# Designing an antibody against an Oleiphilus HPt domain

A glutamate projects from a helix at the heart of this site, a negative charge with leucine and isoleucine side chains for neighbours. It belongs to our target, an HPt domain-containing protein from an unclassified Oleiphilus, and the binder is an antibody Fv. All structures and outcomes described here are computed predictions, and none comes from an experiment.

Target sequence: MSDQTSESQCIDMDKLTETFMNNMDIVKQVLSSFKGSFVTFEEEFLNAQQQGDTELMSRLAHGLKGSAGNIRASSLSAKAADLQHKIDLGEAPGLLAEEVISGLAALICEIDAVTTG

Starting design: VH: EVQLQESGPSLVKPSQTLSLTCSVTGDSRLYSIRSWIRKFPGNKLEYMGYIDNAGDTAYHPSLKSRISITRDTSKNQYYLQLNSVTTEDTATYYCARSSADYWGQGTSVTVSS VL: DIVLTQSPATLSVTPGDSVSLSCRASQSVSDRLHWYQQKSHESPRLLIKYASTLESGIPSRFSGSGSGTDFTLSINSVETEDFGMYFCQQSYTDIATFGGGTKLEIK

A model of the two together, with the target as the first chain:
């Protein structure tokens, strides 16, 4: 019994694998695609904020919410939803944006460990 | 490794402005909150406020009329300015990242005539 | 303002004892509650982030639990280097707040 994974694991791999009928090649493709789509998220979000483009900030947070959910990273998906809500209320992103960006960085590291090994 | 270091005067007279600098090294994060925290005599901690990379700030309500946090990203520095100080502002001042995953060494500031 | 109330204010123990420190928030902070240790003449050190996640480099005798309004820091088998101040902090709001602290001291 090697159930030593901490609650800090970002991806529910059992659920993700089940979603794709236990096809690990597809699972790894989906995870790699997620990384490719979001490796620039931090830069895009900062640039949008600096331009005062709250609609783009909201779309970026929304995209992260949906895509993190699709790869069963539910904690990050929930935090991205909270961030989108805060932006839609007209509030500065603040500590919540940093929390989301940090969580995304951790998720990308976990994807690297799973896909390249 | 992220490192933060405070600098500034250790003694300020009442009614003057306290000005502190935080120098940051080793932080590769583009979006990073820069905060100031102080510890009063008696071990009370107060989160004073922050500035982000876009220049947006948030301040403790009790300080909002006299605090300013600014940033110079080209120097990897950010600054605290606290106007109209009183002896009640005597504290150890820390710069920190985020809500405080990394702390500076702290600088002791005494407000006295 | 979210007020964090820590109890007890002082906890006197012998090395080897196991202890629990309490932090109660005046309203829900979800899991955005963090624990810090501060020894004399040192800066605070992050121990537990997000209620239960142990920070890298922190001994496994430290653990955290709780969510919402009631949080606990546990230290299994206190060691002499563990004596000092312990603070909880919430980051749910833009202006974080700290609890008043618990002093862990040798009996």
């Amino acid at each position: 019994m090697s159930d030593q994974t901490s609650e800090s694991q970002c991806i529910d791999m059992d659920k993700l694998t089940e979603t794709f009928m236990n096809n690990m090649d597809i699972v790894k493709q989906v995870l790699s695609s997620f990384k490719g789509s979001f490796v620039t998220f931090e830069e895009e979000f900062l640039n949008a904020q600096q331009q005062g483009d709250t609609e783009l900030m909201s779309r970026l947070a929304h995209g992260l919410k949906g895509s993190a959910g699709n790869i069963r990273a539910s904690s990050l998906s929930a935090k991205a939803a909270d961030l989108q809500h805060k932006i839609d209320l007209g509030e500065a992103p603040g500590l919540l944006a940093e929390e989301v960006i940090s969580g995304l960085a951790a998720l990308i590291c976990e994807i690297d460990a799973v896909t390249t090994g | 490794e992220v490192q933060l270091q405070e600098s500034g005067p250790s003694l300020v007279k009442p009614s003057q402005t306290l000005s502190l600098t935080c120098s940051v090294t080793g932080d590769s994060r583009l979006y990073s909150i820069r905060s100031w925290i102080r510890k009063f005599p008696g071990n009370k901690l107060e989160y004073m406020g922050y500035i982000d990379n876009a220049g947006d700030t948030a301040y403790h309500p009790s300080l909002k009329s006299r605090i300013s946090i600014t940033r110079d990203t080209s120097k990897n520095q950010y600054y605290l300015q606290l106007n109209s100080v009183t002896t009640e502002d005597t504290a150890t001042y820390y710069c920190a990242r985020s809500s405080a995953d990394y702390w500076g060494q702290g600088t002791s500031v005494t407000v006295s005539s | 303002d979210i007020v964090l109330t820590q109890s007890p204010a002082t906890l006197s123990v012998t090395p080897g004892d196991s202890v629990s420190l309490s932090c109660r928030a005046s309203q829900s902070v979800s899991d955005r509650l963090h624990w810090y240790q501060q020894k004399s003449h040192e800066s605070p050190r992050l121990l537990i982030k997000y209620a239960s996640t142990l920070e890298s480099g922190i001994p496994s005798r430290f653990s955290g639990s709780g969510s919402g309004t009631d949080f606990t820091l546990s230290i299994n088998s206190v060691e002499t280097e563990d004596f000092g101040m312990y603070f909880c902090q919430q980051s749910y709001t833009d202006i974080a707040t700290f609890g008043g602290g618990t002093k862990l001291e040798i009996k």

Numbering runs sequentially along each chain and follows no antibody convention. Binder residues are marked heavy or light, and all others belong to the target.

That glutamate is Glu98, and in the starting model it forms a salt bridge with heavy Arg29. Heavy Tyr31 lies against Glu42, Phe45, Leu46, Gln49, Ala97, Glu98 and Ile101, while light Arg32 pairs with Asp82 and Glu99. Each variant is built on the current lead and compared with it, beginning with this design.

1. Heavy Y50K with light R32S and Y50F is expected to be a far weaker binder. The substitutions remove the heavy-chain ring resting on Gly94 and Leu95, the light-chain charge facing Asp82 and Glu99, and a hydroxyl near Glu99. The variant cannot be placed reliably on the target, so the costliest loss is unknown.

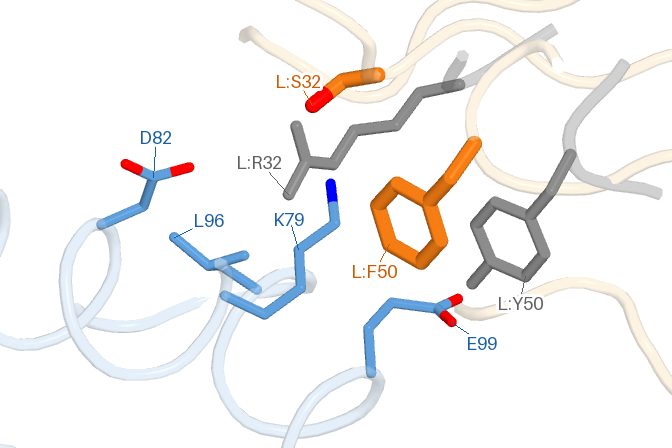
Light Y50F and R32S near Lys79, Asp82 and Glu99, with old side chains in gray, new ones in orange and target residues in blue. Only one of the repeated predictions is pictured each time, with dashes for its possible hydrogen bonds; only those that persist from model to model count as bonds in the text.

2. Heavy I33N and N53V are predicted to strengthen binding. Heavy Asn33 gives up the isoleucine's packing against Gly94 and Leu95 but hydrogen-bonds to the Gly94 backbone. Heavy Val53 offers Leu46 a nonpolar partner and adds a backbone hydrogen bond to Gln50. Light Asp31 also no longer sits close to the like-charged Glu99. Either substitution could be responsible, and both enter the current lead.

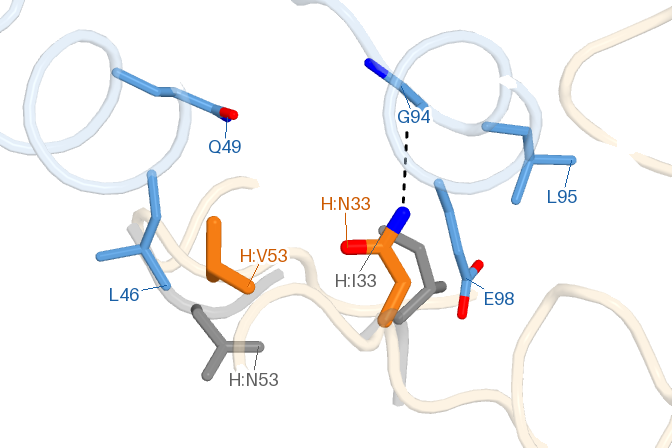
Heavy I33N and N53V with Leu46, Gln49, Gly94, Leu95 and Glu98.

3. With heavy D52N and light L54V, predicted binding is much weaker. Heavy Asp52 hydrogen-bonds to Gln49 in the lead, and light Leu54 only grazes Gln9. No dependable complex emerges, and the old contacts do not explain so large a drop from such mild changes.

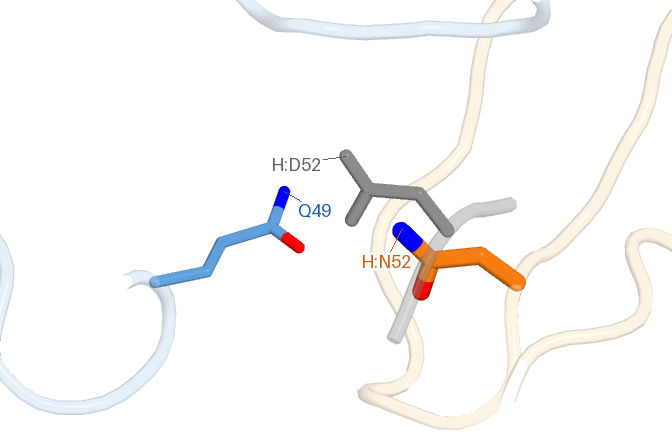
Heavy D52N beside Gln49.

4. Heavy N33V and V53N come out behind in the prediction. Heavy Val33 trades the hydrogen bond to Gly94 for packing on Gly94 and Leu95. Heavy Asn53 keeps the backbone bond to Gln50 but lets go of Leu46, which suggests that this leucine prefers a nonpolar neighbour. A salt bridge between light Asp31 and Lys79 also disappears.

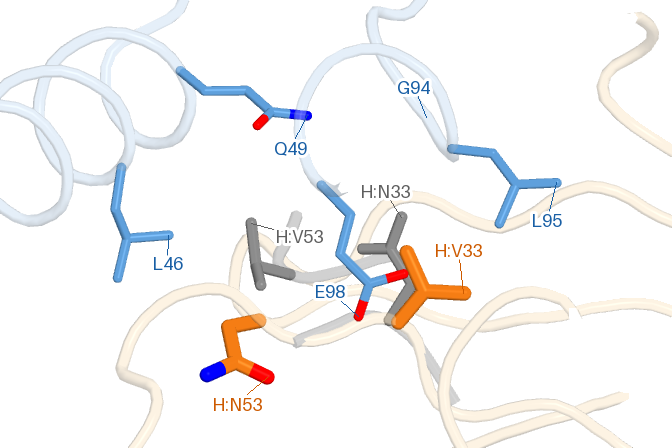
Heavy N33V and V53N with Leu46, Gln49, Gly94, Leu95 and Glu98.

5. Light R32P with T53E is far inferior by the score. Proline cannot replace the arginine's salt bridges to Asp82 and Glu99, and it may distort the loop. The glutamate adds charge where light Thr53 merely brushes Gln9. The variant's position is too uncertain to read new contacts.

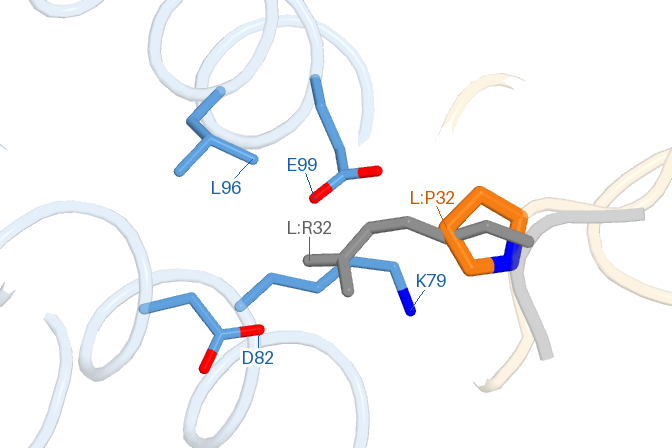
Light R32P laid onto the earlier design's pose, near Lys79, Asp82, Leu96 and Glu99.

6. The variant with heavy R29K, heavy N33I and light Y50T is expected to be a stronger binder. In the lead, heavy Arg29 has come to engage only Ser102, whereas lysine keeps that hydrogen bond and forms a salt bridge with Glu98. Heavy Ile33 returns to cover Gly94 and Leu95, and light Thr50 surrenders the tyrosine's hold on Lys79 and Glu99. Charge pairing and nonpolar packing plausibly outweigh the losses, and all three substitutions are carried forward.

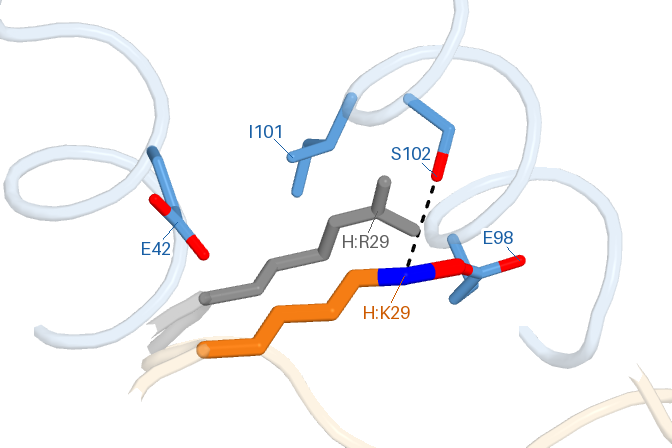
Heavy R29K among Glu42, Glu98, Ile101 and Ser102.

7. Heavy K29S and V53Y are predicted to weaken binding sharply. The short, neutral serine hydrogen-bonds to Glu42 and abandons Glu98 and Ser102. The tyrosine still meets Leu46 but loses the backbone bond to Gln50, perhaps because its bulk shifts the loop.

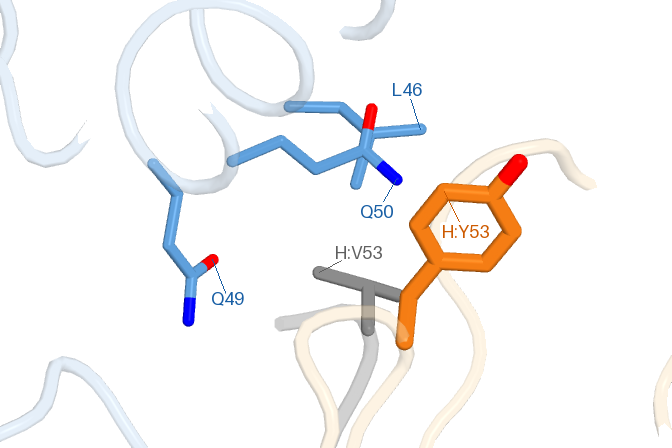
Heavy V53Y beside Leu46, Gln49 and Gln50.

8. Heavy L30I with Y31I comes out behind in the prediction. Heavy residue 30 moves from Glu42 to Leu46, and heavy Ile31 finds no lasting partner in the patch the tyrosine fills. Both backbone bonds to Glu42 vanish, and heavy Lys29 leaves Glu98 and Ser102, so the disturbance seems to spread along CDR-H1.

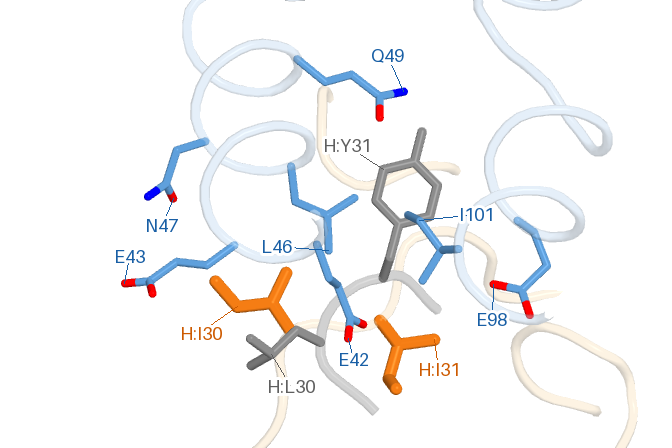
Heavy Y31I and L30I with Glu42, Glu43, Leu46, Gln49, Glu98 and Ile101.

9. For heavy Y31L with light D31T, predicted binding is far weaker. Leucine also fails to take over the tyrosine's contacts, and heavy Lys29 again disengages, suggesting that hydrophobicity alone is not enough here. Light Thr31, meanwhile, loses the aspartate's hydrogen bond to Ser75 and its salt bridge with Lys79.

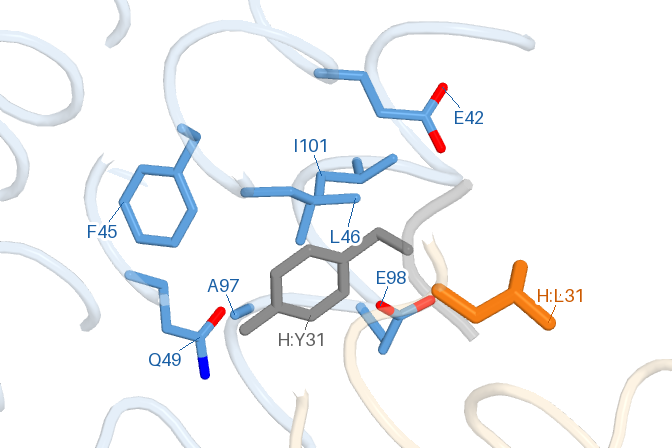
Heavy Y31L amid Glu42, Phe45, Leu46, Gln49, Ala97, Glu98 and Ile101.

10. Heavy S98N with A100G is superior by the score. Where the serine simply rests against Glu98, heavy Asn98 also hydrogen-bonds to it, as suits an amide facing a carboxylate. Heavy Ile33 gains contact with Glu98 too. Heavy residue 100 has no steady partner before or after, though glycine might help the loop settle. The current lead takes on both substitutions.

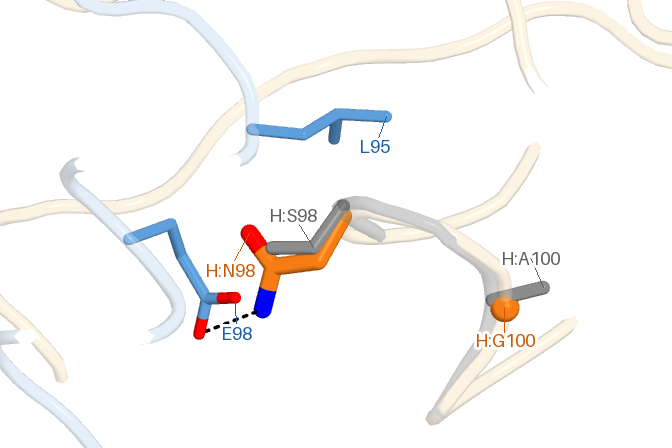
Heavy S98N and A100G near Leu95 and Glu98.

11. Heavy Y31T and N98G give what is expected to be a weaker binder. Threonine only skims Leu46 in place of the ring's broad packing, and glycine has no side chain to bond with Glu98. Heavy Lys29 loses its salt bridge as well, and a new bond from light Lys49 to Ser102 apparently cannot compensate.

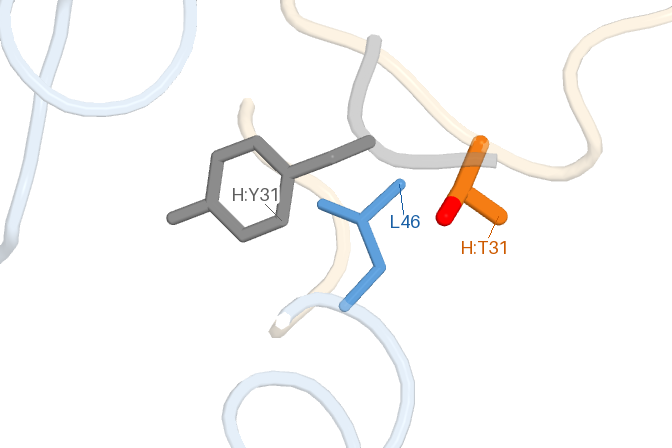
Heavy Y31T beside Leu46, with the old binder laid onto the new pose.

12. Heavy A54H with light S91V falls far behind in the prediction. Histidine may be too large for the alanine's spot against Gln49, and valine lacks the hydroxyl with which light Ser91 bonds to Glu99. Both explanations are tentative, since the model settles on no convincing arrangement.

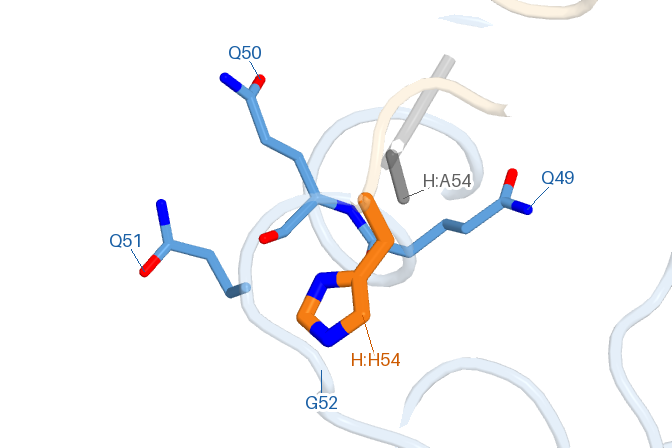
Heavy A54H near Gln49, Gln50, Gln51 and Gly52.

13. Heavy S99A and light D31T are predicted to weaken binding greatly. The alanine retains little of the serine's contact with Leu95, and light Thr31 holds neither Ser75 nor Lys79. As in variant 9, losing this aspartate accompanies a large drop, which points to a role for its charge, although neither variant isolates it.

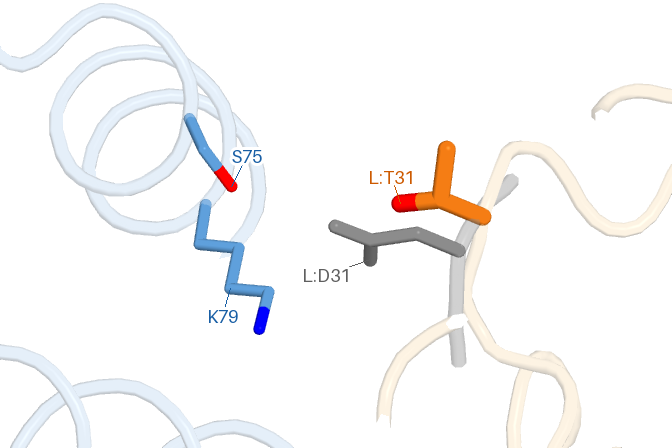
Light D31T with Ser75 and Lys79.

14. Heavy S99D with light S91K is inferior by the score. Heavy Asp99 leaves Leu95 and gains a backbone bond to Glu98, but probably pays for bringing negative charges together. Light Lys91 loses the serine's bond to Glu99 without forming a salt bridge, and heavy Lys29 loses its own bridge to Glu98.

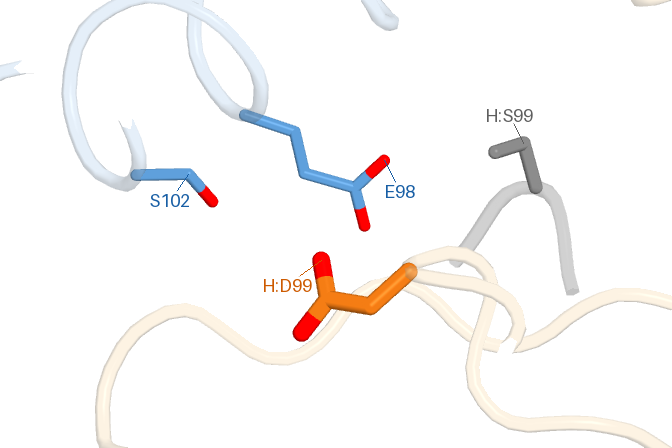
Heavy S99D near Glu98 and Ser102, with the old binder laid onto the new pose.

15. With heavy L30W and N98I, predicted binding is much weaker. Tryptophan may crowd the place where leucine meets Glu42 and Glu43, and isoleucine cannot supply the amide's hydrogen bond to Glu98. There is no trustworthy model of the complex to confirm either idea.

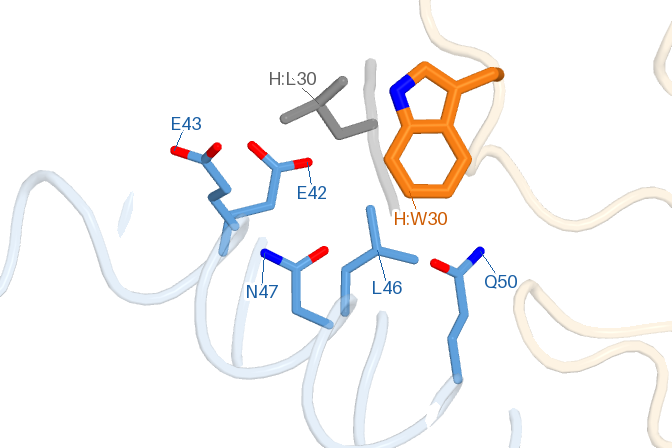
Heavy L30W laid onto the earlier design's pose, near Glu42, Glu43 and Leu46.

16. Heavy D56E with light R32G comes out behind in the prediction. Heavy residue 56 goes from faint contact with Gln49 and Ala92 to nothing steady. The likelier cause is the missing arginine, which lies along Lys79 and Leu96 and pairs with Glu99 in the lead. New hydrogen bonds from light His34 to Glu99 and light Tyr92 to Asp82 may soften the loss.

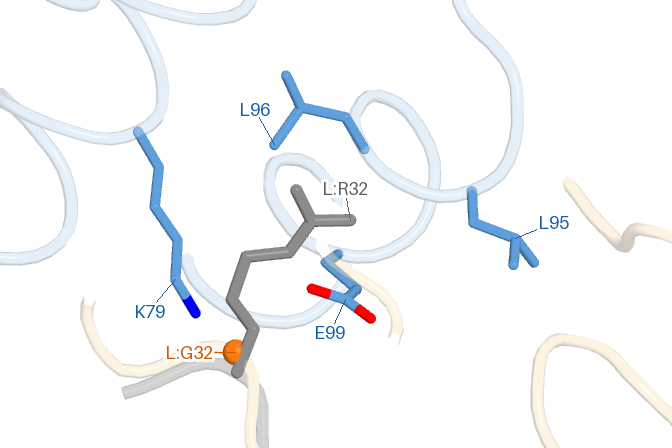
Light R32G with Lys79, Leu95, Leu96 and Glu99.

17. Heavy D56N and light S91T leave predicted binding essentially unchanged. Heavy Asn56 settles against Ala92, while light Thr91 preserves the hydrogen bond to Glu99 and adds contact with Leu95. The extra packing brings no clear gain, so the current lead stays.

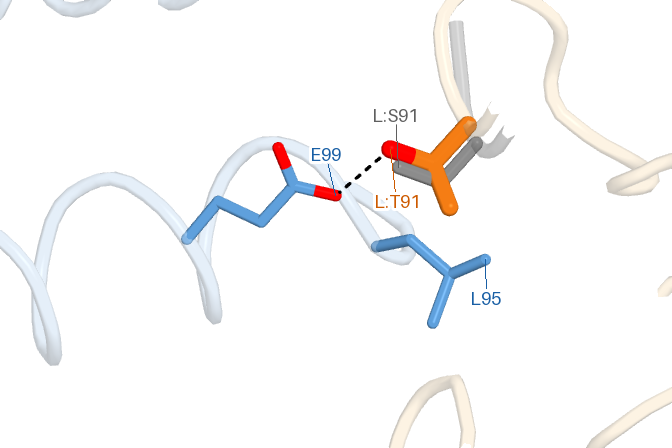
Light S91T beside Leu95 and Glu99.

18. Heavy Y31F and I33V with light D31N are expected to make a far weaker binder. Phenylalanine keeps contact with Glu42, Ala97, Glu98 and Ile101, but it lacks the hydroxyl and loses Gln49, Phe45 and Leu46. Heavy Val33 no longer reaches Glu98, and light Asn31 keeps Ser75 but forfeits the Lys79 salt bridge. Each conservative substitution removes something, and their effects cannot be separated.

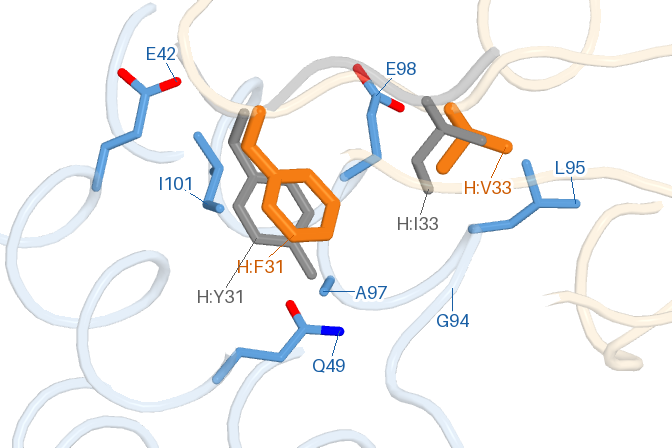
Heavy Y31F and I33V with Glu42, Gln49, Gly94, Leu95, Glu98 and Ile101.

The best design overall is variant 10, which is predicted to bind far more strongly than the start. It carries heavy R29K, N53V, S98N and A100G plus light Y50T, and its interface is modelled with confidence.

Final design: VH: EVQLQESGPSLVKPSQTLSLTCSVTGDSKLYSIRSWIRKFPGNKLEYMGYIDVAGDTAYHPSLKSRISITRDTSKNQYYLQLNSVTTEDTATYYCARNSGDYWGQGTSVTVSS VL: DIVLTQSPATLSVTPGDSVSLSCRASQSVSDRLHWYQQKSHESPRLLIKTASTLESGIPSRFSGSGSGTDFTLSINSVETEDFGMYFCQQSYTDIATFGGGTKLEIK

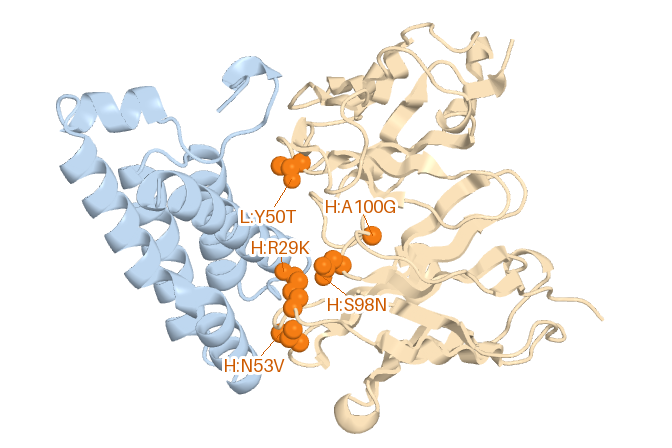
The whole final complex, with the target in pale blue, the binder in pale orange and side chains that differ from the start as orange spheres.

The predictions favor an interface built around heavy Tyr31, whose ring spans the surface from Leu46 to Ile101 and which hydrogen-bonds to Gln49. Around it they favor moderate nonpolar side chains: heavy Leu30 against Glu42 and Glu43, and heavy Val53 on Leu46. Heavy Ile33 and heavy Tyr50 cover Gly94 and Leu95, although asparagine also appears workable at heavy position 33.

The target's charges appear to want well-placed partners. Glu98 takes a positive charge from heavy Lys29 and a hydrogen bond from heavy Asn98. Glu99 takes light Arg32 and a small hydroxyl side chain, serine or threonine, at light position 91. Lys79 and Lys86 pair with light Asp31 and light Asp94.

Because the substitutions come in groups, the warnings are inferences. The predictions argue against replacing heavy Tyr31, even with phenylalanine, and against neutralizing heavy Lys29, heavy Asp52, light Asp31 or light Arg32. They also disfavor bulky rings at heavy positions 30, 53 and 54, and an added acid at heavy position 99, next to Glu98.